# Minibinder replacements along a strand of a HoxQ domain

The binder covered an exposed strand, its flanking loops and a neighboring helical patch on the hydrogenase maturation factor HoxQ domain-containing protein from Thioalkalivibrio. All structures and outcomes here were computed, so experiments might tell a different story.

Target sequence: MSLKDIPVKFEGSPNEAEPGGMALALLREIADHLSTVVGGGERQVVELGNLPLSEVDRELLRERLGRGEVEAKILASGLTEVYETAFPGVWWVKYFHDGDHYVAEQIEIGAVPMILETHAEDIRASAERFTQLFEQTARNQQ

Starting binder: DDDDISIEVILRRGDGVFRAERSFENGEVHEATYSDSSGADSAKVLRAELLMIAAARYAYRLLRR

Computed backbone of the complex, before any changes:
């Protein structure tokens, strides 16, 4: 039995240090997250902006994830791009600051991207306004 | 301008495309365009329209920061 027949798995060092190795690790993480969501777990987020991703890593991720049916671009105080990959439930989100000096990137795993969720503060405001509506409606029903 | 918002939502299905664009100035709709050749059923088109609404809420929250 040769040494290559009993491989010593380096804990991600050689593969992650090579071009494309980080992308392979991230694809595995996405697969694990999909399994979590399929099992009824909560949405998962992979932060890409804090990772040392090479251009080869980014291209491999983009190529393997592909593009699905839905995308949106929102230009406000900065640009936000979100699109569904070729895998339903896997979303790519990019945040650009003014002038393109900074990019935050995330892969979101879940039925909808976070941008579709009503913000918690807005829900709280709705609860307060709804109480006022109910009280006024009940008063008018007299 | 810093208070202006522009949103583009695209749904692609087969050979067809749903595209909706909206821009807002001073909190009011400035321009809106809409085309739909996607052949998508009404539920998928509704989801794309809800995304437009959600994107507008998100954009307005960004402007308040």
């Amino acid at each position: 039995m040769s040494l290559k027949d009993i491989p010593v798995k380096f804990e991600g060092s050689p593969n992650e240090a090579e071009p494309g190795g980080m992308a392979l690790a991230l694809l595995r993480e996405i697969a694990d997250h999909l399994s979590t969501v399929v099992g009824g777990g909560e949405r998962q987020v992979v932060e890409l902006g804090n990772l040392p991703l090479s251009e080869v890593d980014r291209e491999l991720l983009r190529e393997r994830l592909g593009r699905g049916e839905v995308e949106a671009k929102i230009l406000a105080s900065g640009l936000t791009e979100v699109y569904e990959t070729a895998f339903p439930g896997v979303w790519w989100v990019k945040y650009f600051h003014d002038g393109d000096h900074y990019v935050a990137e995330q892969i979101e795993i879940g039925a909808v991207p976070m941008i579709l969720e009503t913000h918690a503060e807005d829900i709280r405001a709705s609860a307060e306004r709804f109480t006022q509506l109910f009280e006024q409606t009940a008063r008018n029903q007299q | 301008d810093d208070d202006d918002i522009s949103i583009e939502v695209i749904l692609r299905r087969g050979d067809g495309v749903f595209r909706a664009e909206r821009s807002f100035e001073n909190g009011e709709v400035h321009e809106a365009t809409y085309s739909d050749s996607s052949g998508a059923d009404s539920a998928k088109v509704l989801r794309a329209e809800l995304l437009m609404i959600a994107a507008a809420r998100y954009a307005y929250r960004l402007l308040r920061r």

Below, residues numbered up to 65 belong to the binder, and higher numbers to the target. Initially, the binder's first strand paired with the target's through backbone hydrogen bonds from S6, E8, I10 and R12 to L75, K73, E71 and E69. Its helix laid L51, A54, A55 and Y58 over the hydrophobic patch around I74, I115 and L116, while basic side chains met acidic target residues at both ends. Each variant was made from the best design so far, called the baseline.

## A55→L

The helix replacement A55→L was favored by the calculation. Alanine had reached only target I74, whereas leucine also met I115 and L116, probably filling hydrophobic space that a methyl group left open. Elsewhere, binder L11 settled against V70 and R47 gained a salt bridge to E69. This variant became the baseline.

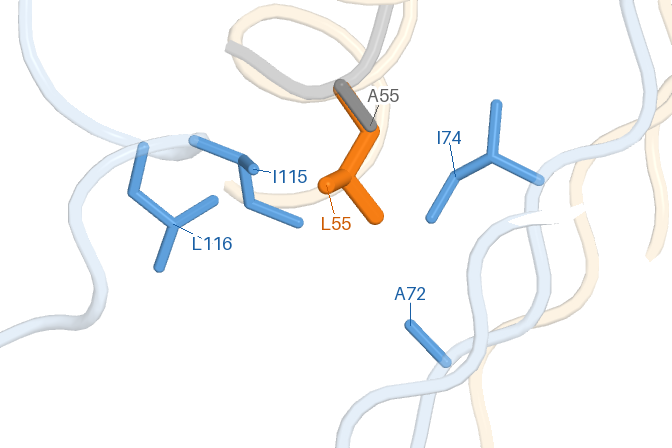
A55→L beside target A72, I74, I115 and L116, with the old side chain gray, the new one orange and target residues blue. Only one of the repeated predictions is pictured each time, with dashes for its possible hydrogen bonds; the text follows the consensus of the predictions, so the two can differ.

## R13→Y, A54→V and R61→D

With R13→Y in the strand and A54→V and R61→D in the helix, the modelled interaction got weaker. Position 13 lost its salt bridge to E69, and position 61 lost both its bridge to D122 and its contact with H119. Valine touched L116 as alanine had. Removing positive charges near acidic residues was a plausible cost, though no replacement was isolated.

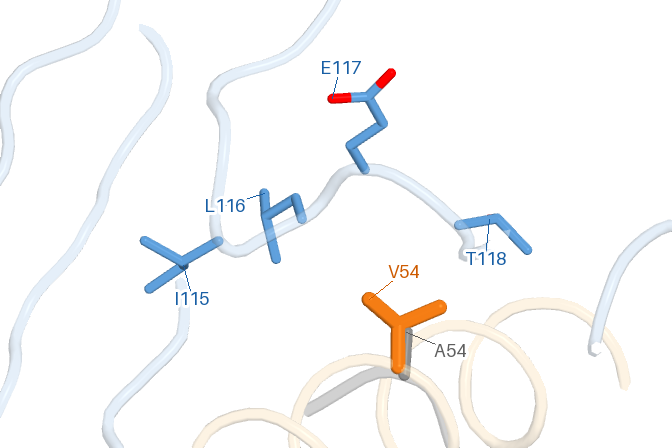
A54→V near target I115, L116, E117 and T118, with the old binder superimposed on the new pose.

## E8→R

On its own, E8→R underperformed in silico. The backbone hydrogen bond to target K73 survived, but a positive side chain now stood close to that lysine. Repulsion likely outweighed any benefit from a new contact between binder R12 and E69.

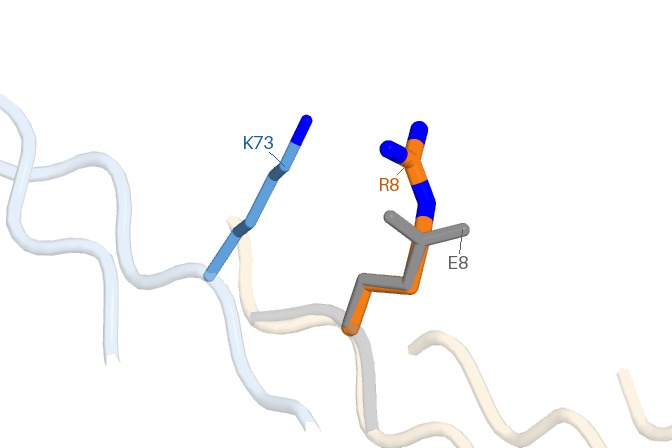
E8→R next to target K73.

## D4→E, I5→V and L11→M

The strand variant carrying D4→E, I5→V and L11→M was predicted to bind much more weakly. Positions 4 and 5 only grazed L75 and A76, before and after. Methionine gave up leucine's packing against V70 and merely brushed E69, and the salt bridge from binder R47 to E69 disappeared. The branched leucine may have suited V70 better than a flexible methionine.

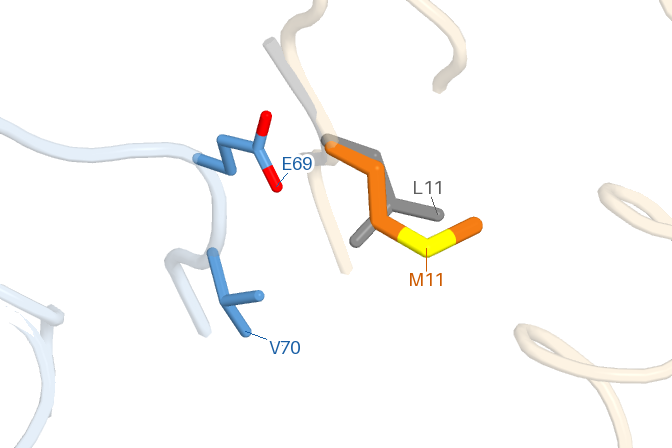
L11→M with target E69 and V70.

## D4→E and L11→M

D4→E and L11→M, this time with I5 retained, were disfavored by the calculation. Position 4 stayed peripheral and M11 again lost V70, but the R47 bridge held. The smaller penalty suggested that I5→V had added to the previous loss, although the faint contacts at position 5 did not explain why.

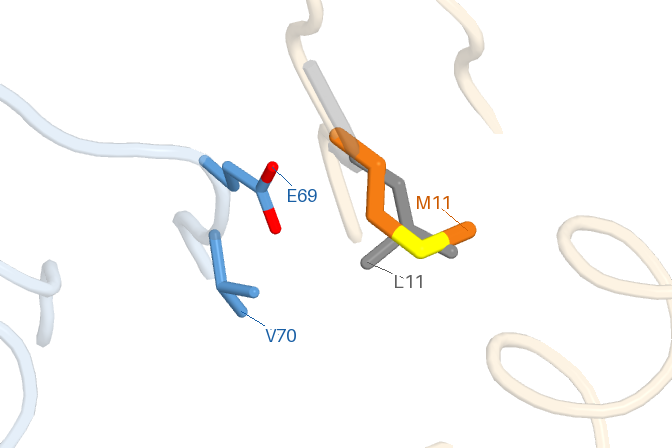
L11→M alongside target E69 and V70.

## E8→Y, V9→A and I10→V

Together, E8→Y, V9→A and I10→V were computed to be strongly unfavorable. In the baseline, E8 and I10 had hydrogen-bonded to the backbone of K73 and E71, while V9 skimmed E71 and A72. The variant could not be placed reliably, leaving its contacts unknown. Changing three consecutive side chains may have unsettled the pairing strand.

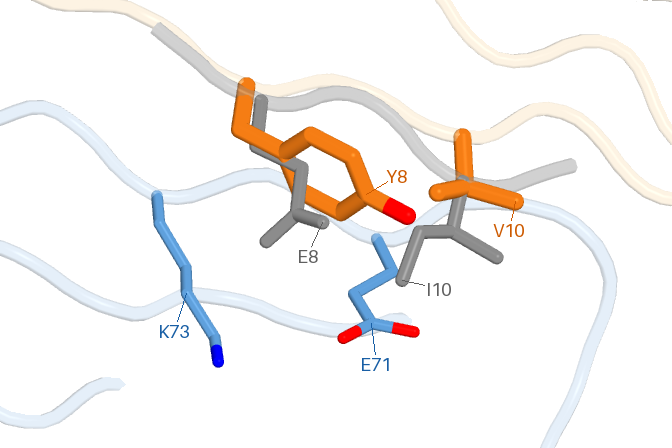
I10→V and E8→Y with target E71 and K73.

## R13→W and L55→K

Combining R13→W with L55→K made the modelled interaction far weaker, and no dependable binding geometry emerged. R13 had formed a salt bridge with E69, and L55 had nestled among I74, I115 and L116. Burying a lysine there would be expected to be costly, but its effect could not be separated from the tryptophan's.

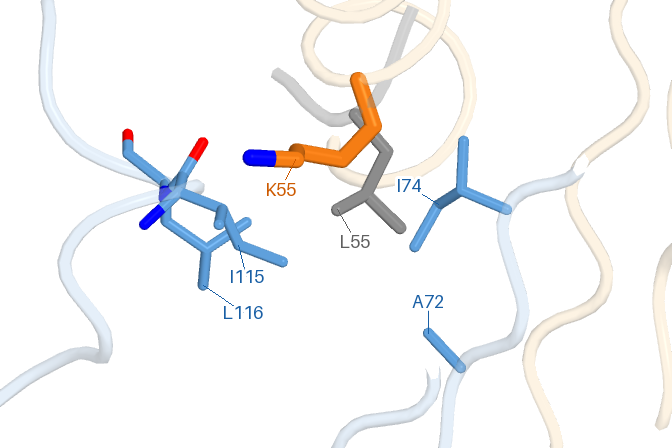
L55→K among target A72, I74, I115 and L116, with the variant overlaid on the baseline pose.

## R12→L, R47→I and L51→G

The calculation heavily disfavored R12→L, R47→I and L51→G, and left the binder's position uncertain. The arginines had bridged to E71 and E69, respectively, although R12 also lay near the like-charged target R67. L51 had rested on L116. Aliphatic side chains cannot form salt bridges, and glycine both removes packing surface and loosens helices, so any of the three might have contributed.

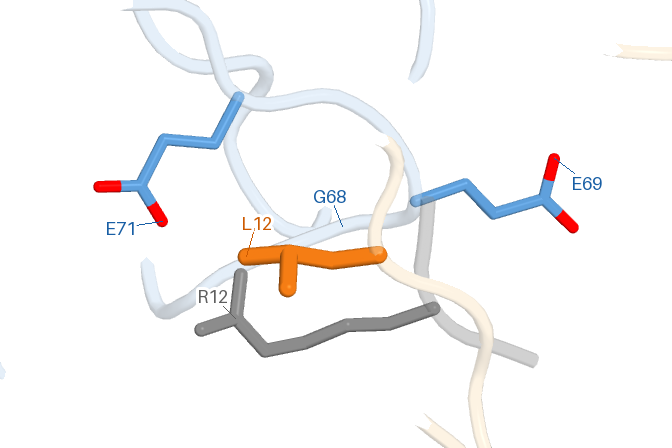
R12→L near target G68, E69 and E71, with the variant overlaid on the baseline pose.

## D41→V, R47→K and L62→V

A variant with D41→V in a loop and R47→K and L62→V in the helix underperformed badly in silico, yielding no trustworthy complex. D41 had made no lasting target contact, R47 had paired with E69, and L62 had touched A76. Since lysine kept the charge, those contacts hardly explained so large a loss. The valines might have disturbed the binder's own fold.

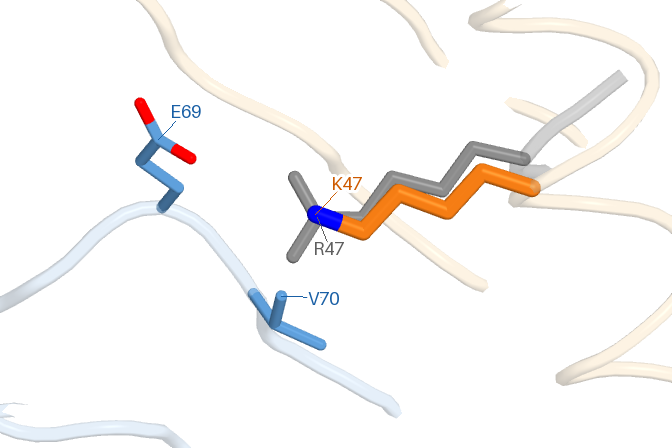
R47→K with target E69 and V70.

## S6→E and Y60→K

With S6→E and Y60→K, the binder was predicted to bind more tightly. In the strand, E6 kept the backbone hydrogen bond to L75 and added packing against it, perhaps through its longer side chain. Helix position 60 had no persistent target contact in either form, though an indirect effect remained possible. Both replacements joined L55 in the baseline.

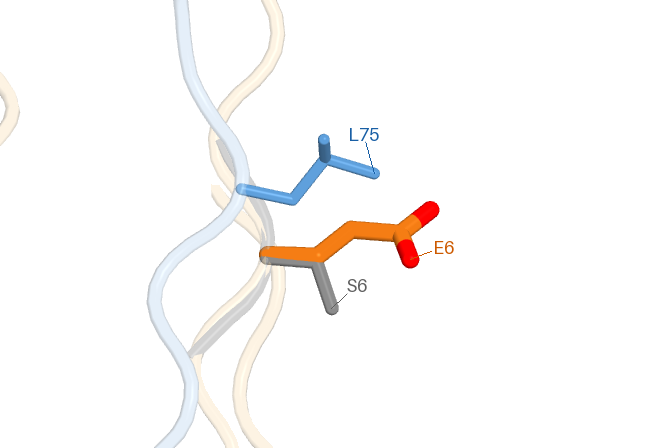
S6→E beside target L75.

## R65→Q

R65→Q left the modelled interaction essentially unchanged. Neither side chain at the binder's C-terminus engaged the target consistently, and the baseline kept its arginine.

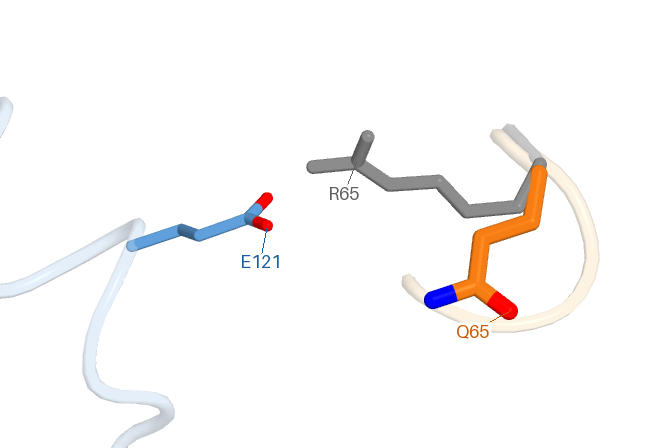
R65→Q shown with target E121.

## E8→D, L55→I and L63→A

The combination of E8→D, L55→I and L63→A was computed to be highly unfavorable. D8 preserved the backbone bond to K73. In the helix, I55 held I74 and L116 but missed I115, while A63 barely reached S77, where leucine had covered both A76 and S77. Binder Y58 also lost I74, although I5 gained A76. Thinner packing along the helix seemed the likeliest cause.

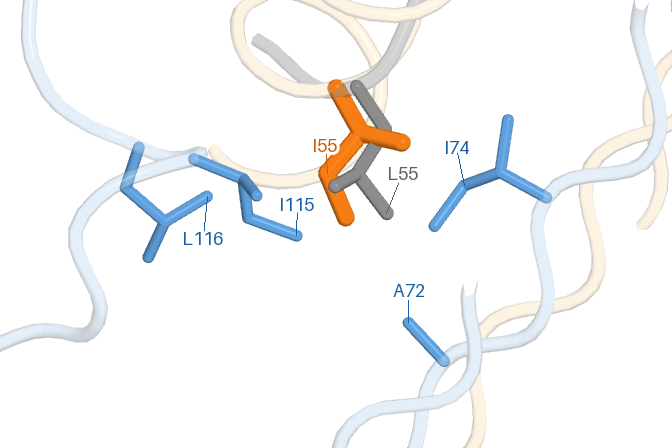
L55→I among target A72, I74, I115 and L116.

## I10→N, R47→K and L51→I

I10→N, R47→K and L51→I together outperformed the baseline in silico. N10 kept the backbone bond to E71 without isoleucine's packing, K47 both bridged to E69 and lay against it, and position 51 switched from L116 to V70. Target E69 also gained packing from L11 and a salt bridge from K44, while losing its bridge to R13.

A better fit around this acidic end may have explained the gain, but no single replacement could be credited, and R47→K had also appeared in a strongly disfavored variant. All three were carried forward.

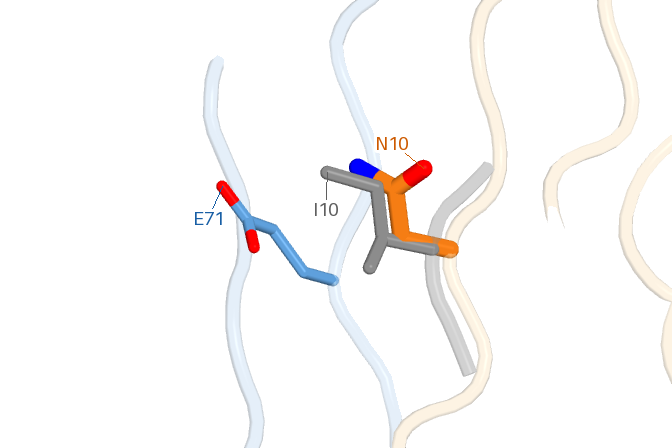
I10→N next to target E71.

## I7→V, N10→I and L11→V

The modelled interaction became much weaker with I7→V, N10→I and L11→V. V7 still touched I74 and I10 regained packing on E71, but V11 lost V70 and scarcely reached E69. In the helix, Y58 lost its hydrogen bond and packing with T80, and L63 lost A76. Shorter strand side chains may have changed how the whole binder sat.

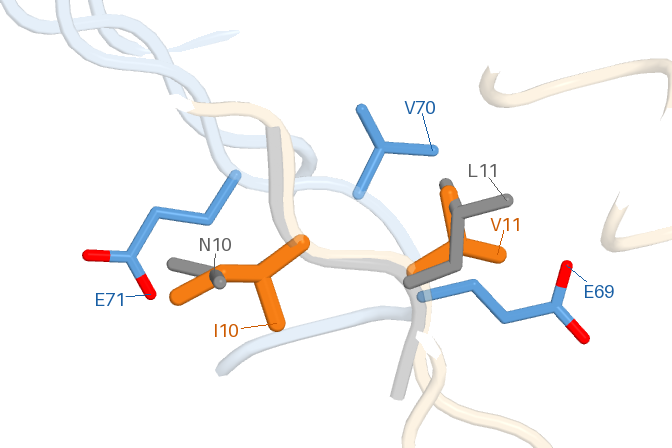
N10→I and L11→V with target E69, V70 and E71.

## I7→V, N10→I and R22→I

Pairing I7→V and N10→I with R22→I, on the second strand, was strongly disfavored by the calculation. V7 kept I74, I10 again lay against E71, and position 22 had no stable target contact either way. However, E6 lost its packing on L75, and E69 lost its contacts with L11 and K44. Two large losses cast suspicion on the shared I7→V and N10→I, without distinguishing between them.

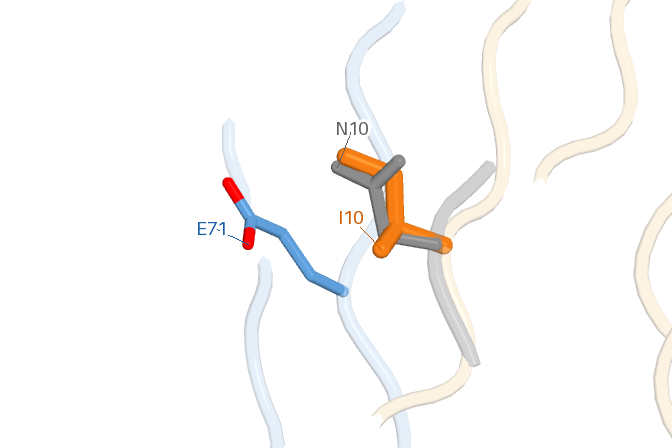
N10→I beside target E71.

## D4→H, A54→S and L63→Y

Much weaker binding was predicted for D4→H, A54→S and L63→Y. H4 stayed at the fringe near L75 and A76, and S54 still met L116, though with a polar side chain. Y63 retained A76 but lost S77, and binder Y58 no longer packed against I74 or T80. The serine or the bulky tyrosine may have shifted the helix.

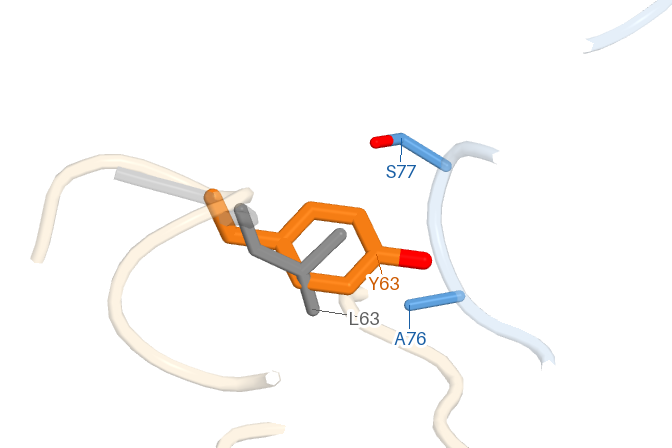
L63→Y near target A76 and S77.

## The final design and what the predictions favored

The best design carried S6→E, I10→N, R47→K, L51→I, A55→L and Y60→K. It was predicted to bind far more tightly than the start, with a confidently modelled interface.

Final binder: DDDDIEIEVNLRRGDGVFRAERSFENGEVHEATYSDSSGADSAKVLKAELIMIALARYAKRLLRR

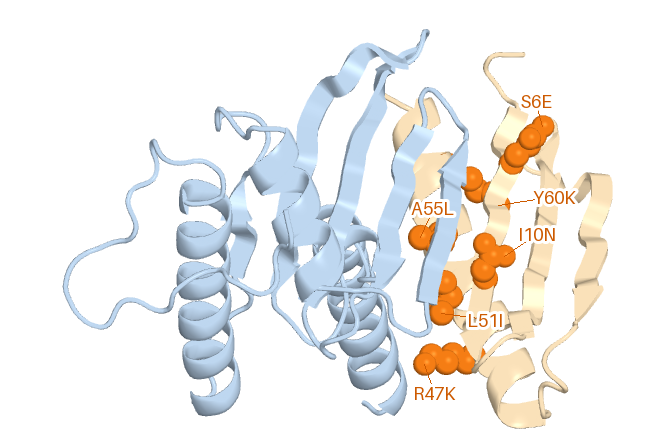
The final complex, with the target pale blue, the binder pale orange and side chains that differ from the start as orange spheres.

The predictions favored a strand paired to the target's backbone through binder positions 6, 8, 10 and 12, with I7 against I74 and leucine at 11 against V70. On the helix, the clearest preference was leucine at 55, spanning I74, I115 and L116. Around it lay aliphatic I51, small A54, aromatic Y58 with its hydrogen bond to T80, and L63 over A76 and S77. Basic residues matched the acidic ends: R12 with E71, K44 and K47 with E69, and R61 with E121 and D122.

The calculation disfavored arginine at 8, beside target K73. On the less direct evidence of combined replacements, it also disfavored shortening the strand's hydrophobic side chains, replacing the leucines at 11 and 63, putting charge or glycine over the hydrophobic patch, and removing the positive charges that faced the target's acidic residues.